Biochemist: The target is 50S ribosomal protein L24 from Proteiniclasticum sp. QWL-01: MHVRKNDKVVVISGNDKGVKSEILEAHPKKGTVLVKDVNIVTKHLKASKNAMKSEIVKMEAPINSSKVMLWCETCKKGVRPSYRFREDGAKVRYCKACDSEL

The starting design is a 63-residue minibinder: QPPFEDEDSEEGQMWLDVQFEDWLRRRYPDLYARLDQLSPEEYAQAQHDAWMEWYPLWEAANQ

Predicted complex (target, then binder):
């Protein structure tokens, strides 16, 4: 996918459009991602032996990967990753506009 | 066979991206040639849709 775990991203559509954050999890098979502090939902956890009573928690829910892009801090915009080889032969992602590695 | 055991690793993610990009260039050459001309929303949607077509095919071929 165009984004990976730990990437800095910007939300480009939906209720959280414009939010800059990081990828917590990427789910390649489903085409979804978890983004920190984005798409927060409320869950009711059942009481268990370890939890003496029911709890209400907030957590990130998956969003479609089409809603995010990599954030280039130098260019201050969402960018499409480009690829090149470093001197050591490793393939890396970079921002074509400013030549920064992503 | 991929050279990684954990698809969540940086090596695993890069491997998948390389395989996908090669496939996209062959499958949709006109789209691939104009990716830089798409708006952010168009790019992200096209990337997602193409990935969702490719990933099941790649999984089936690598079983």
């Amino acid at each position: 996918m165009h984004v990976r775990k730990n990437d800095k991203v910007v939300v480009i559509s939906g209720n959280d459009k414009g939010v800059k954050s990081e990828i917590l999890e990427a789910h390649p098979k489903k085409g979804t991602v978890l983004v920190k502090d984005v798409n927060i939902v409320t869950k009711h956890l059942k009481a268990s032996k370890n939890a003496m009573k029911s709890e209400i928690v907030k957590m990130e829910a998956p969003i479609n990967s089409s809603k995010v892009m990599l954030w280039c801090e130098t260019c201050k915009k969402g960018v499409r990753p480009s690829y090149r080889f470093r001197e050591d032969g490793a393939k890396v992602r970079y921002c074509k506009a400013c030549d920064s590695e992503l | 066979q991929p050279p990684f055991e954990d698809e969540d690793s940086e090596e695993g993610q890069m491997w998948l991206d390389v395989q996908f990009e090669d496939w996209l260039r062959r499958r949709y050459p006109d789209l691939y040639a104009r990716l830089d001309q798409l708006s952010p929303e168009e790019y992200a949607q096209a990337q997602h849709d193409a990935w969702m077509e490719w990933y099941p095919l790649w999984e089936a071929a690598n079983q």

How does it sit?

Structural biologist: Its first helix lies against target M1, R4, Y83 and K91, and its second reaches target R80. The third runs from target M69 past S66 to P28 and K29. All structures and binding outcomes here are computed by a model, not measured.

Biochemist: Take the binder mutations E21Q, D36S, Q47L and Y55I. E21 touches target Y83, D36 pairs with R80, Q47 meets H2, and Y55 covers P28 and K29.

Structural biologist: Predicted binding is weaker. Q21 and L47 keep their partners, but S36 and I55 only graze theirs, and binder M14 loses its packing. Those losses may outweigh new contacts from binder E7 and L38.

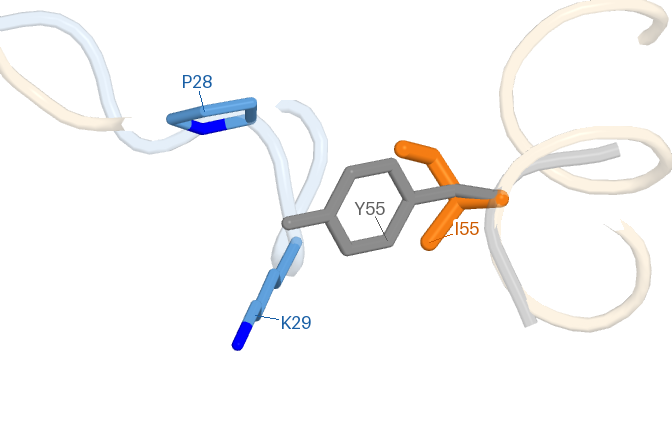
Y55I beside target P28 and K29, with the old side chain gray, the new one orange and target residues blue. Dashes in these pictures mark polar contacts in a single prediction; a bond that most other predictions lack is treated as absent in the text.

Biochemist: What about D17E, E41N, H48N and Y55E? D17 bonds to target M1 and R4, E41 pairs with K17, and H48 hydrogen-bonds to G31, N64 and S65.

Structural biologist: It ranks far lower, and the model cannot place it reliably. Losing both the histidine's network and the tyrosine ring could be responsible.

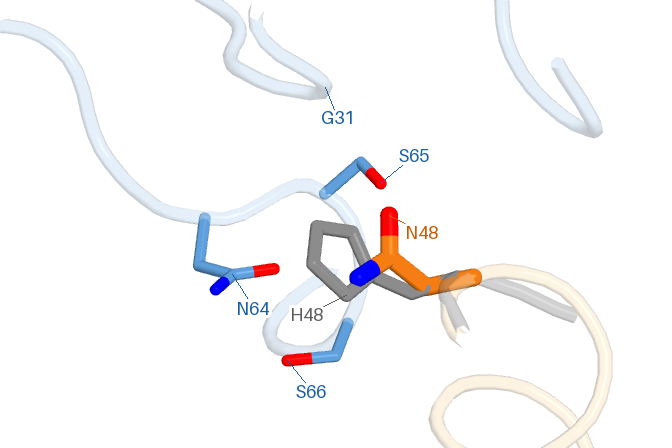
H48N, overlaid on the earlier pose, with target G31, N64, S65 and S66.

Biochemist: And D8L, D36Q, Y43N and Y55F? Loop residue D8 has no regular partner, while Y43 rests on target H2, M69 and R80.

Structural biologist: This mutant is predicted to bind worse, with an uncertain pose. Asparagine probably cannot fill Y43's space, and glutamine lacks D36's charge.

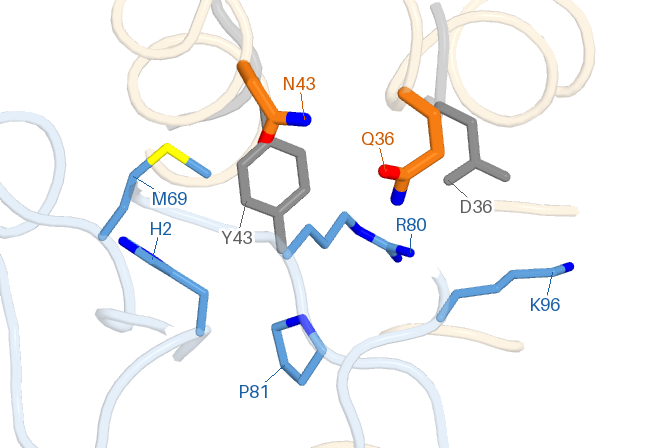
Y43N and D36Q near target H2, M69 and R80.

Biochemist: A44I alone? That third-helix alanine touches target S66.

Structural biologist: It is computed to be unfavorable. I44 adds target H2, I12 and M69, but binder Y43 loses H2 and M69, and binder H48 loses its bond to G31. The branch near isoleucine's backbone may crowd its neighbors.

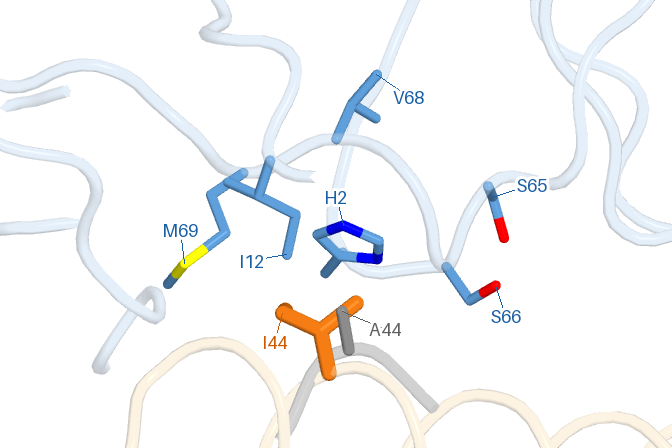
A44I among target H2, I12, S66 and M69.

Biochemist: Try E21Y, Y43T, Q47R and Y55H, whose original residues touch target Y83, H2, M69, R80, P28 and K29.

Structural biologist: The model finds it much less likely to bind and gives no dependable placement. Shrinking both third-helix tyrosines is a plausible cause.

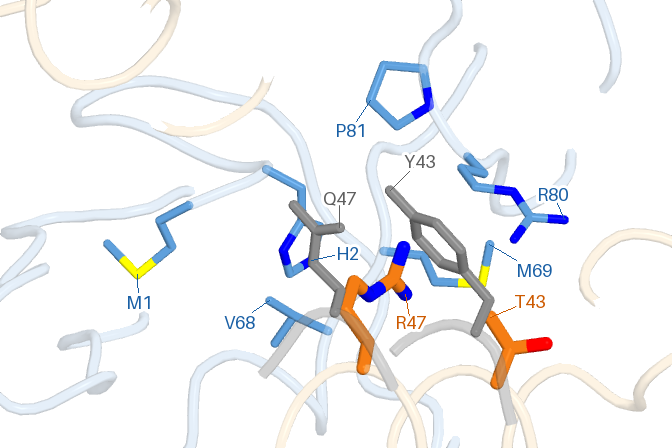
Q47R and Y43T near target H2, M69 and R80.

Biochemist: What does Q47Y do to the glutamine's contact with target H2?

Structural biologist: The ranking is about level, so the starting design remains the running best. Y47 keeps H2 and adds target M1, suggesting room for a ring but little reward.

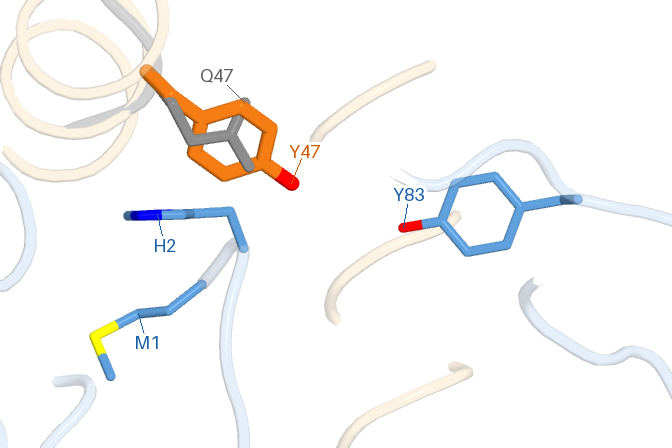
Q47Y beside target M1, H2 and Y83.

Biochemist: How about W51Y with Y55W? W51 lies on target M1 and P28 and hydrogen-bonds to P28's backbone, and Y55 also touches that proline.

Structural biologist: Predicted binding is weaker, and the pose is unclear. Aromatic rings suit proline, but their particular shapes, or the placement of W51's indole NH, may matter too.

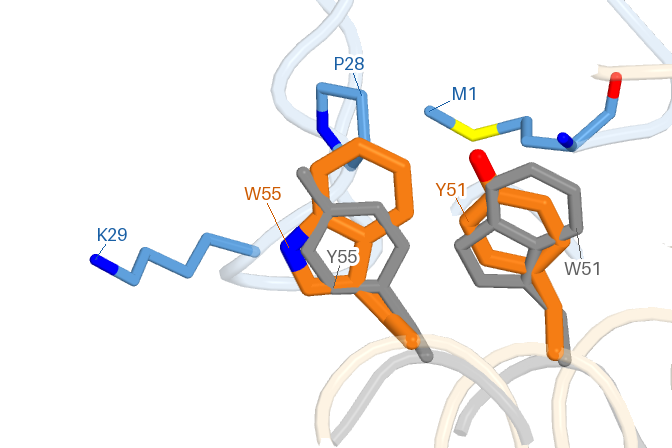
W51Y and Y55W near target M1, P28 and K29.

Biochemist: And A44L, at the alanine against target S66?

Structural biologist: It is predicted to bind better and becomes the running best. L44 touches target H2, I12, S66, V68 and M69. Unlike isoleucine, it lets binder Y43 keep M69. Leucine branches farther out and favors helices, which probably helps it reach this hydrophobic patch.

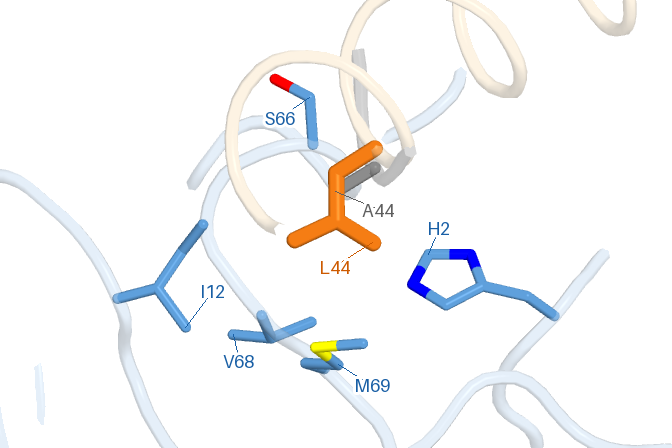
A44L among target H2, I12, S66, V68 and M69.

Biochemist: On that background, consider Q13E, Y43D, L44H and E59W. Q13 touches target R4, Y43 and L44 share M69, and E59 brushes K29.

Structural biologist: It ranks far lower, without a trustworthy pose. Putting charged and polar groups against the hydrophobic patch is a likely cost.

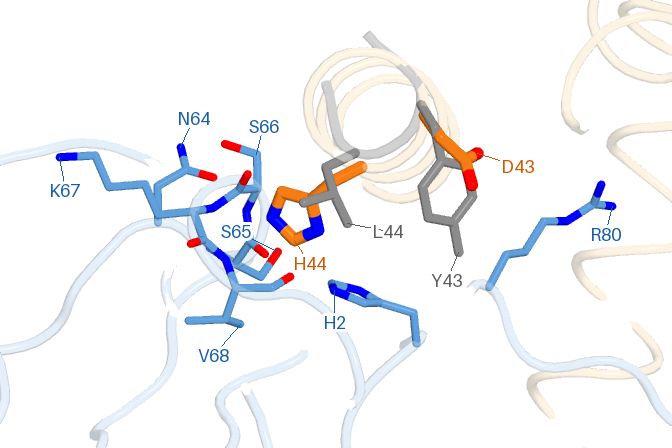
L44H and Y43D, overlaid on the earlier pose, near target H2, S66, V68 and R80.

Biochemist: E10D with Q47R? E10, in the first helix, has no lasting contact, and Q47 now hydrogen-bonds to target H2.

Structural biologist: The pair is computed to be unfavorable. D10 only skims target R4, and R47 skims H2 and Y83. Binder E21 loses target R80 and Y83, so the shifted fit may matter, despite new backbone bonds to R80.

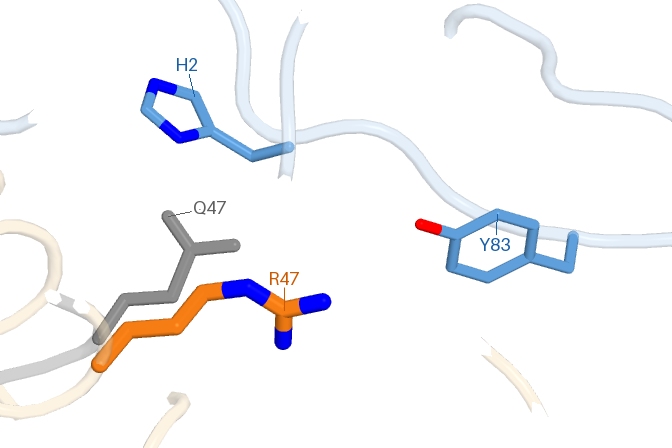
Q47R beside target H2 and Y83.

Biochemist: What of D17Y, E41S, M52E and Y55H? D17 contacts target M1, R4 and Y83, E41 touches I12, and M52 and Y55 cover P28 through K30.

Structural biologist: Predicted binding is much weaker, and no clear arrangement emerges. Reduced nonpolar cover from positions 52 and 55 could contribute, but the effects cannot be separated.

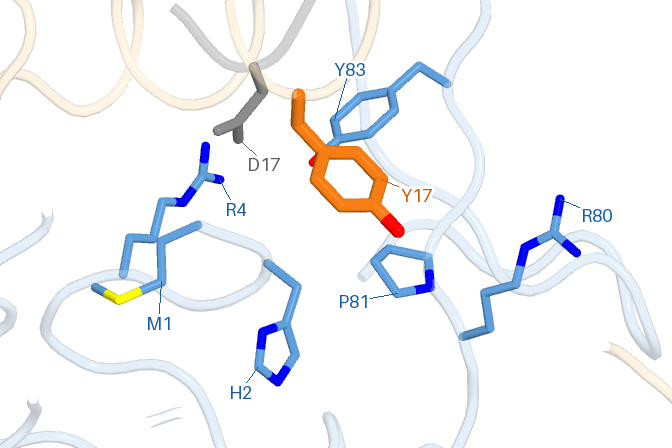
D17Y near target M1, H2, R4 and Y83.

Biochemist: And Q13S with D17W? Q13 rests on target R4, which forms a salt bridge with D17.

Structural biologist: This ranks higher, and both mutations join A44L in the running best. S13 still touches R4. W17 gives up the salt bridge, contacts target M1 and H2, and hydrogen-bonds to Y83. Binder D8 also gains bonds to target K5's backbone. The new contacts may help, but neither mutation alone can be credited.

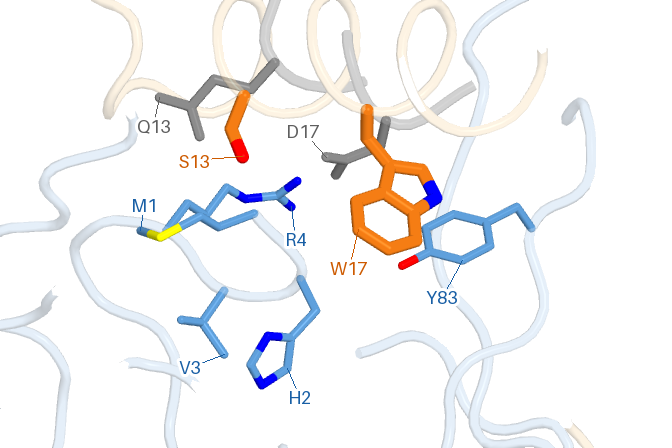
D17W and Q13S near target M1, H2, R4 and Y83.

Biochemist: Then S9W with W17T? Loop residue S9 grazes target R4, and W17 spans M1, H2 and Y83.

Structural biologist: It is far less likely to bind, by the model. W9 reaches target M1, R4, A26 and P28, but T17 keeps only its packing on Y83, and binder D8 lets go of K5. The new ring apparently cannot offset those losses.

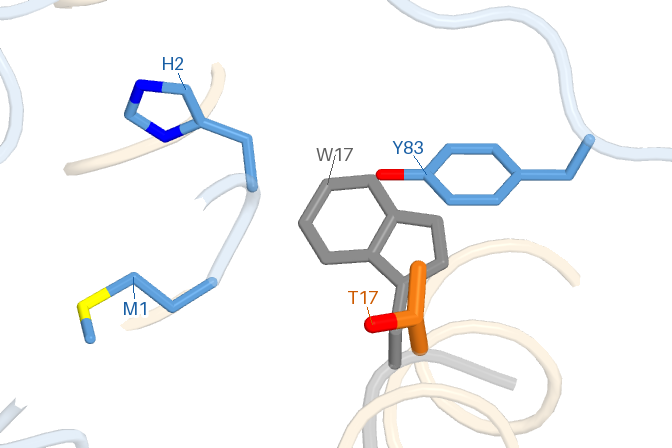
W17T beside target M1, H2 and Y83.

Biochemist: W51R with Y55I, at the two rings on target P28?

Structural biologist: It is predicted to bind much worse, with no credible pose. Both aromatic faces are gone, and arginine may be unwelcome near the target's K29 and K30.

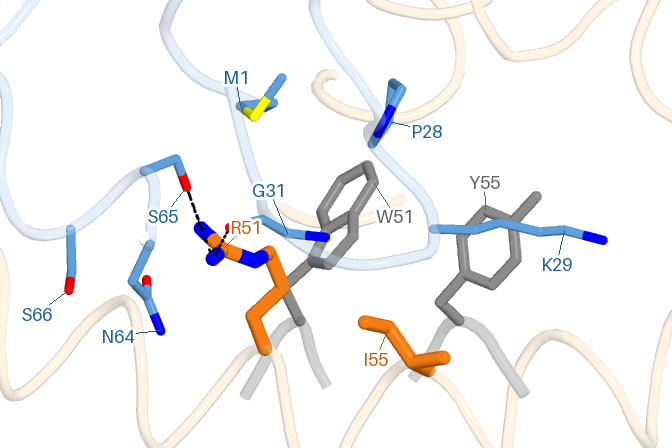
W51R and Y55I near target M1, P28 and K29.

Biochemist: Consider W17D, L44A, Q47R and W58Y. W17 meets target M1, H2 and Y83, L44 covers the I12 and M69 patch, Q47 hardly reaches H2, and W58 has no consistent partner.

Structural biologist: Predicted binding is stronger, making this the running best. D17 keeps the tryptophan's partners, including the hydrogen bond to Y83. A44 touches target S66 and K67 and bonds to S66 through its backbone, while binder E21 regains R80. R47 lies on S66, close to the like-charged R80, and Y58 stays free. The contacts don't clearly explain the gain, but the larger residues at 17 and 44 seem useful only in some backgrounds.

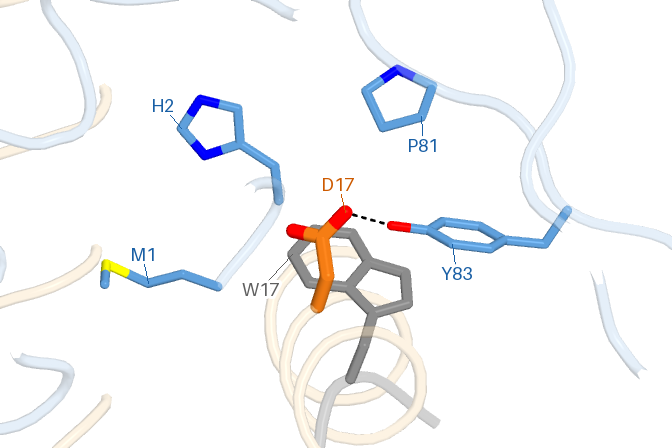
W17D beside target M1, H2 and Y83.

Biochemist: What about E41D with R47E? E41 pairs with target K17, and R47 sits near target R80.

Structural biologist: Predicted binding is essentially unchanged, so neither is kept. E47 forms a salt bridge with R80, but binder D36 loses its own, and D41 trades K17 for a hydrogen bond to target S13. The exchanges may cancel.

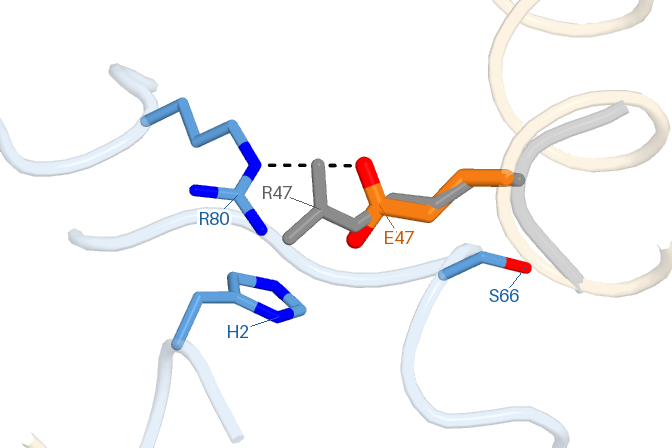
R47E beside target H2, S66 and R80.

Biochemist: And M14Q, D17M, V18L and W51I? M14 lies against target Y83 and K91 through R93, D17 and V18 also meet Y83, and W51 holds M1 and P28.

Structural biologist: It ranks far lower, and its position is unresolved. Disturbing the contacts around Y83 and P28 together probably costs too much.

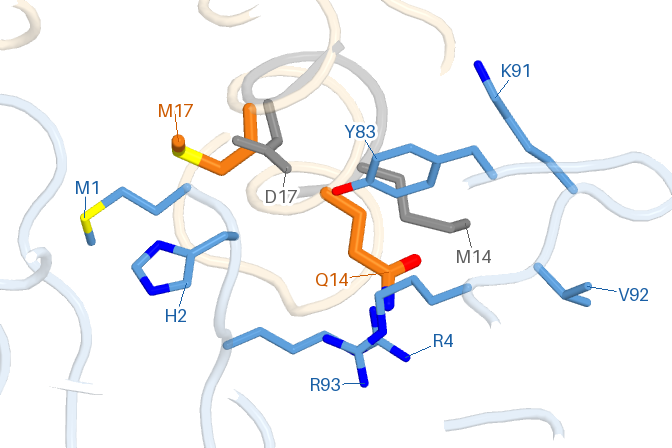
D17M and M14Q, overlaid on the earlier pose, near target M1, Y83, K91 and V92.

Biochemist: Which design is best overall?

Structural biologist: The one differing from the start by Q13S, Q47R and W58Y. It ranks far higher than the start, with a confidently predicted interface: QPPFEDEDSEEGSMWLDVQFEDWLRRRYPDLYARLDQLSPEEYAQARHDAWMEWYPLYEAANQ

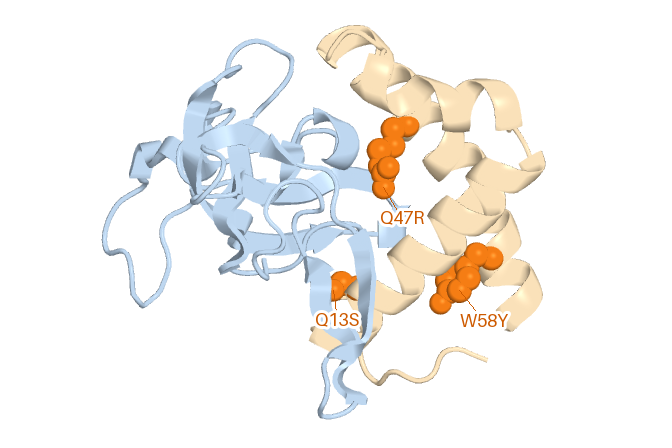
The final complex, with the target pale blue, the binder pale orange and side chains that differ from the start as orange spheres.

Biochemist: So what does this target want from a binder?

Structural biologist: The predictions favor third-helix aromatics: Y43 against target I12, M69 and R80, and W51 and Y55 around target P28. Every mutant replacing one ranks lower, though always alongside other mutations. The best design also keeps H48 against target N64 and hydrophobic M14 against Y83 and the K91 to R93 strand.

Binder position 17 does well with aspartate or tryptophan, which can touch target M1 and H2 while hydrogen-bonding to Y83. Position 44 suits alanine or leucine, depending on its neighbors, and 47 tolerates several chemistries. Binder acids E10, E21, D36, E41 and E59 complement target R4, R80, K17 and K29.

The model argues against isoleucine at 44, small polar residues at 43, and giving up the rings at P28. An added contact is not enough if it displaces others.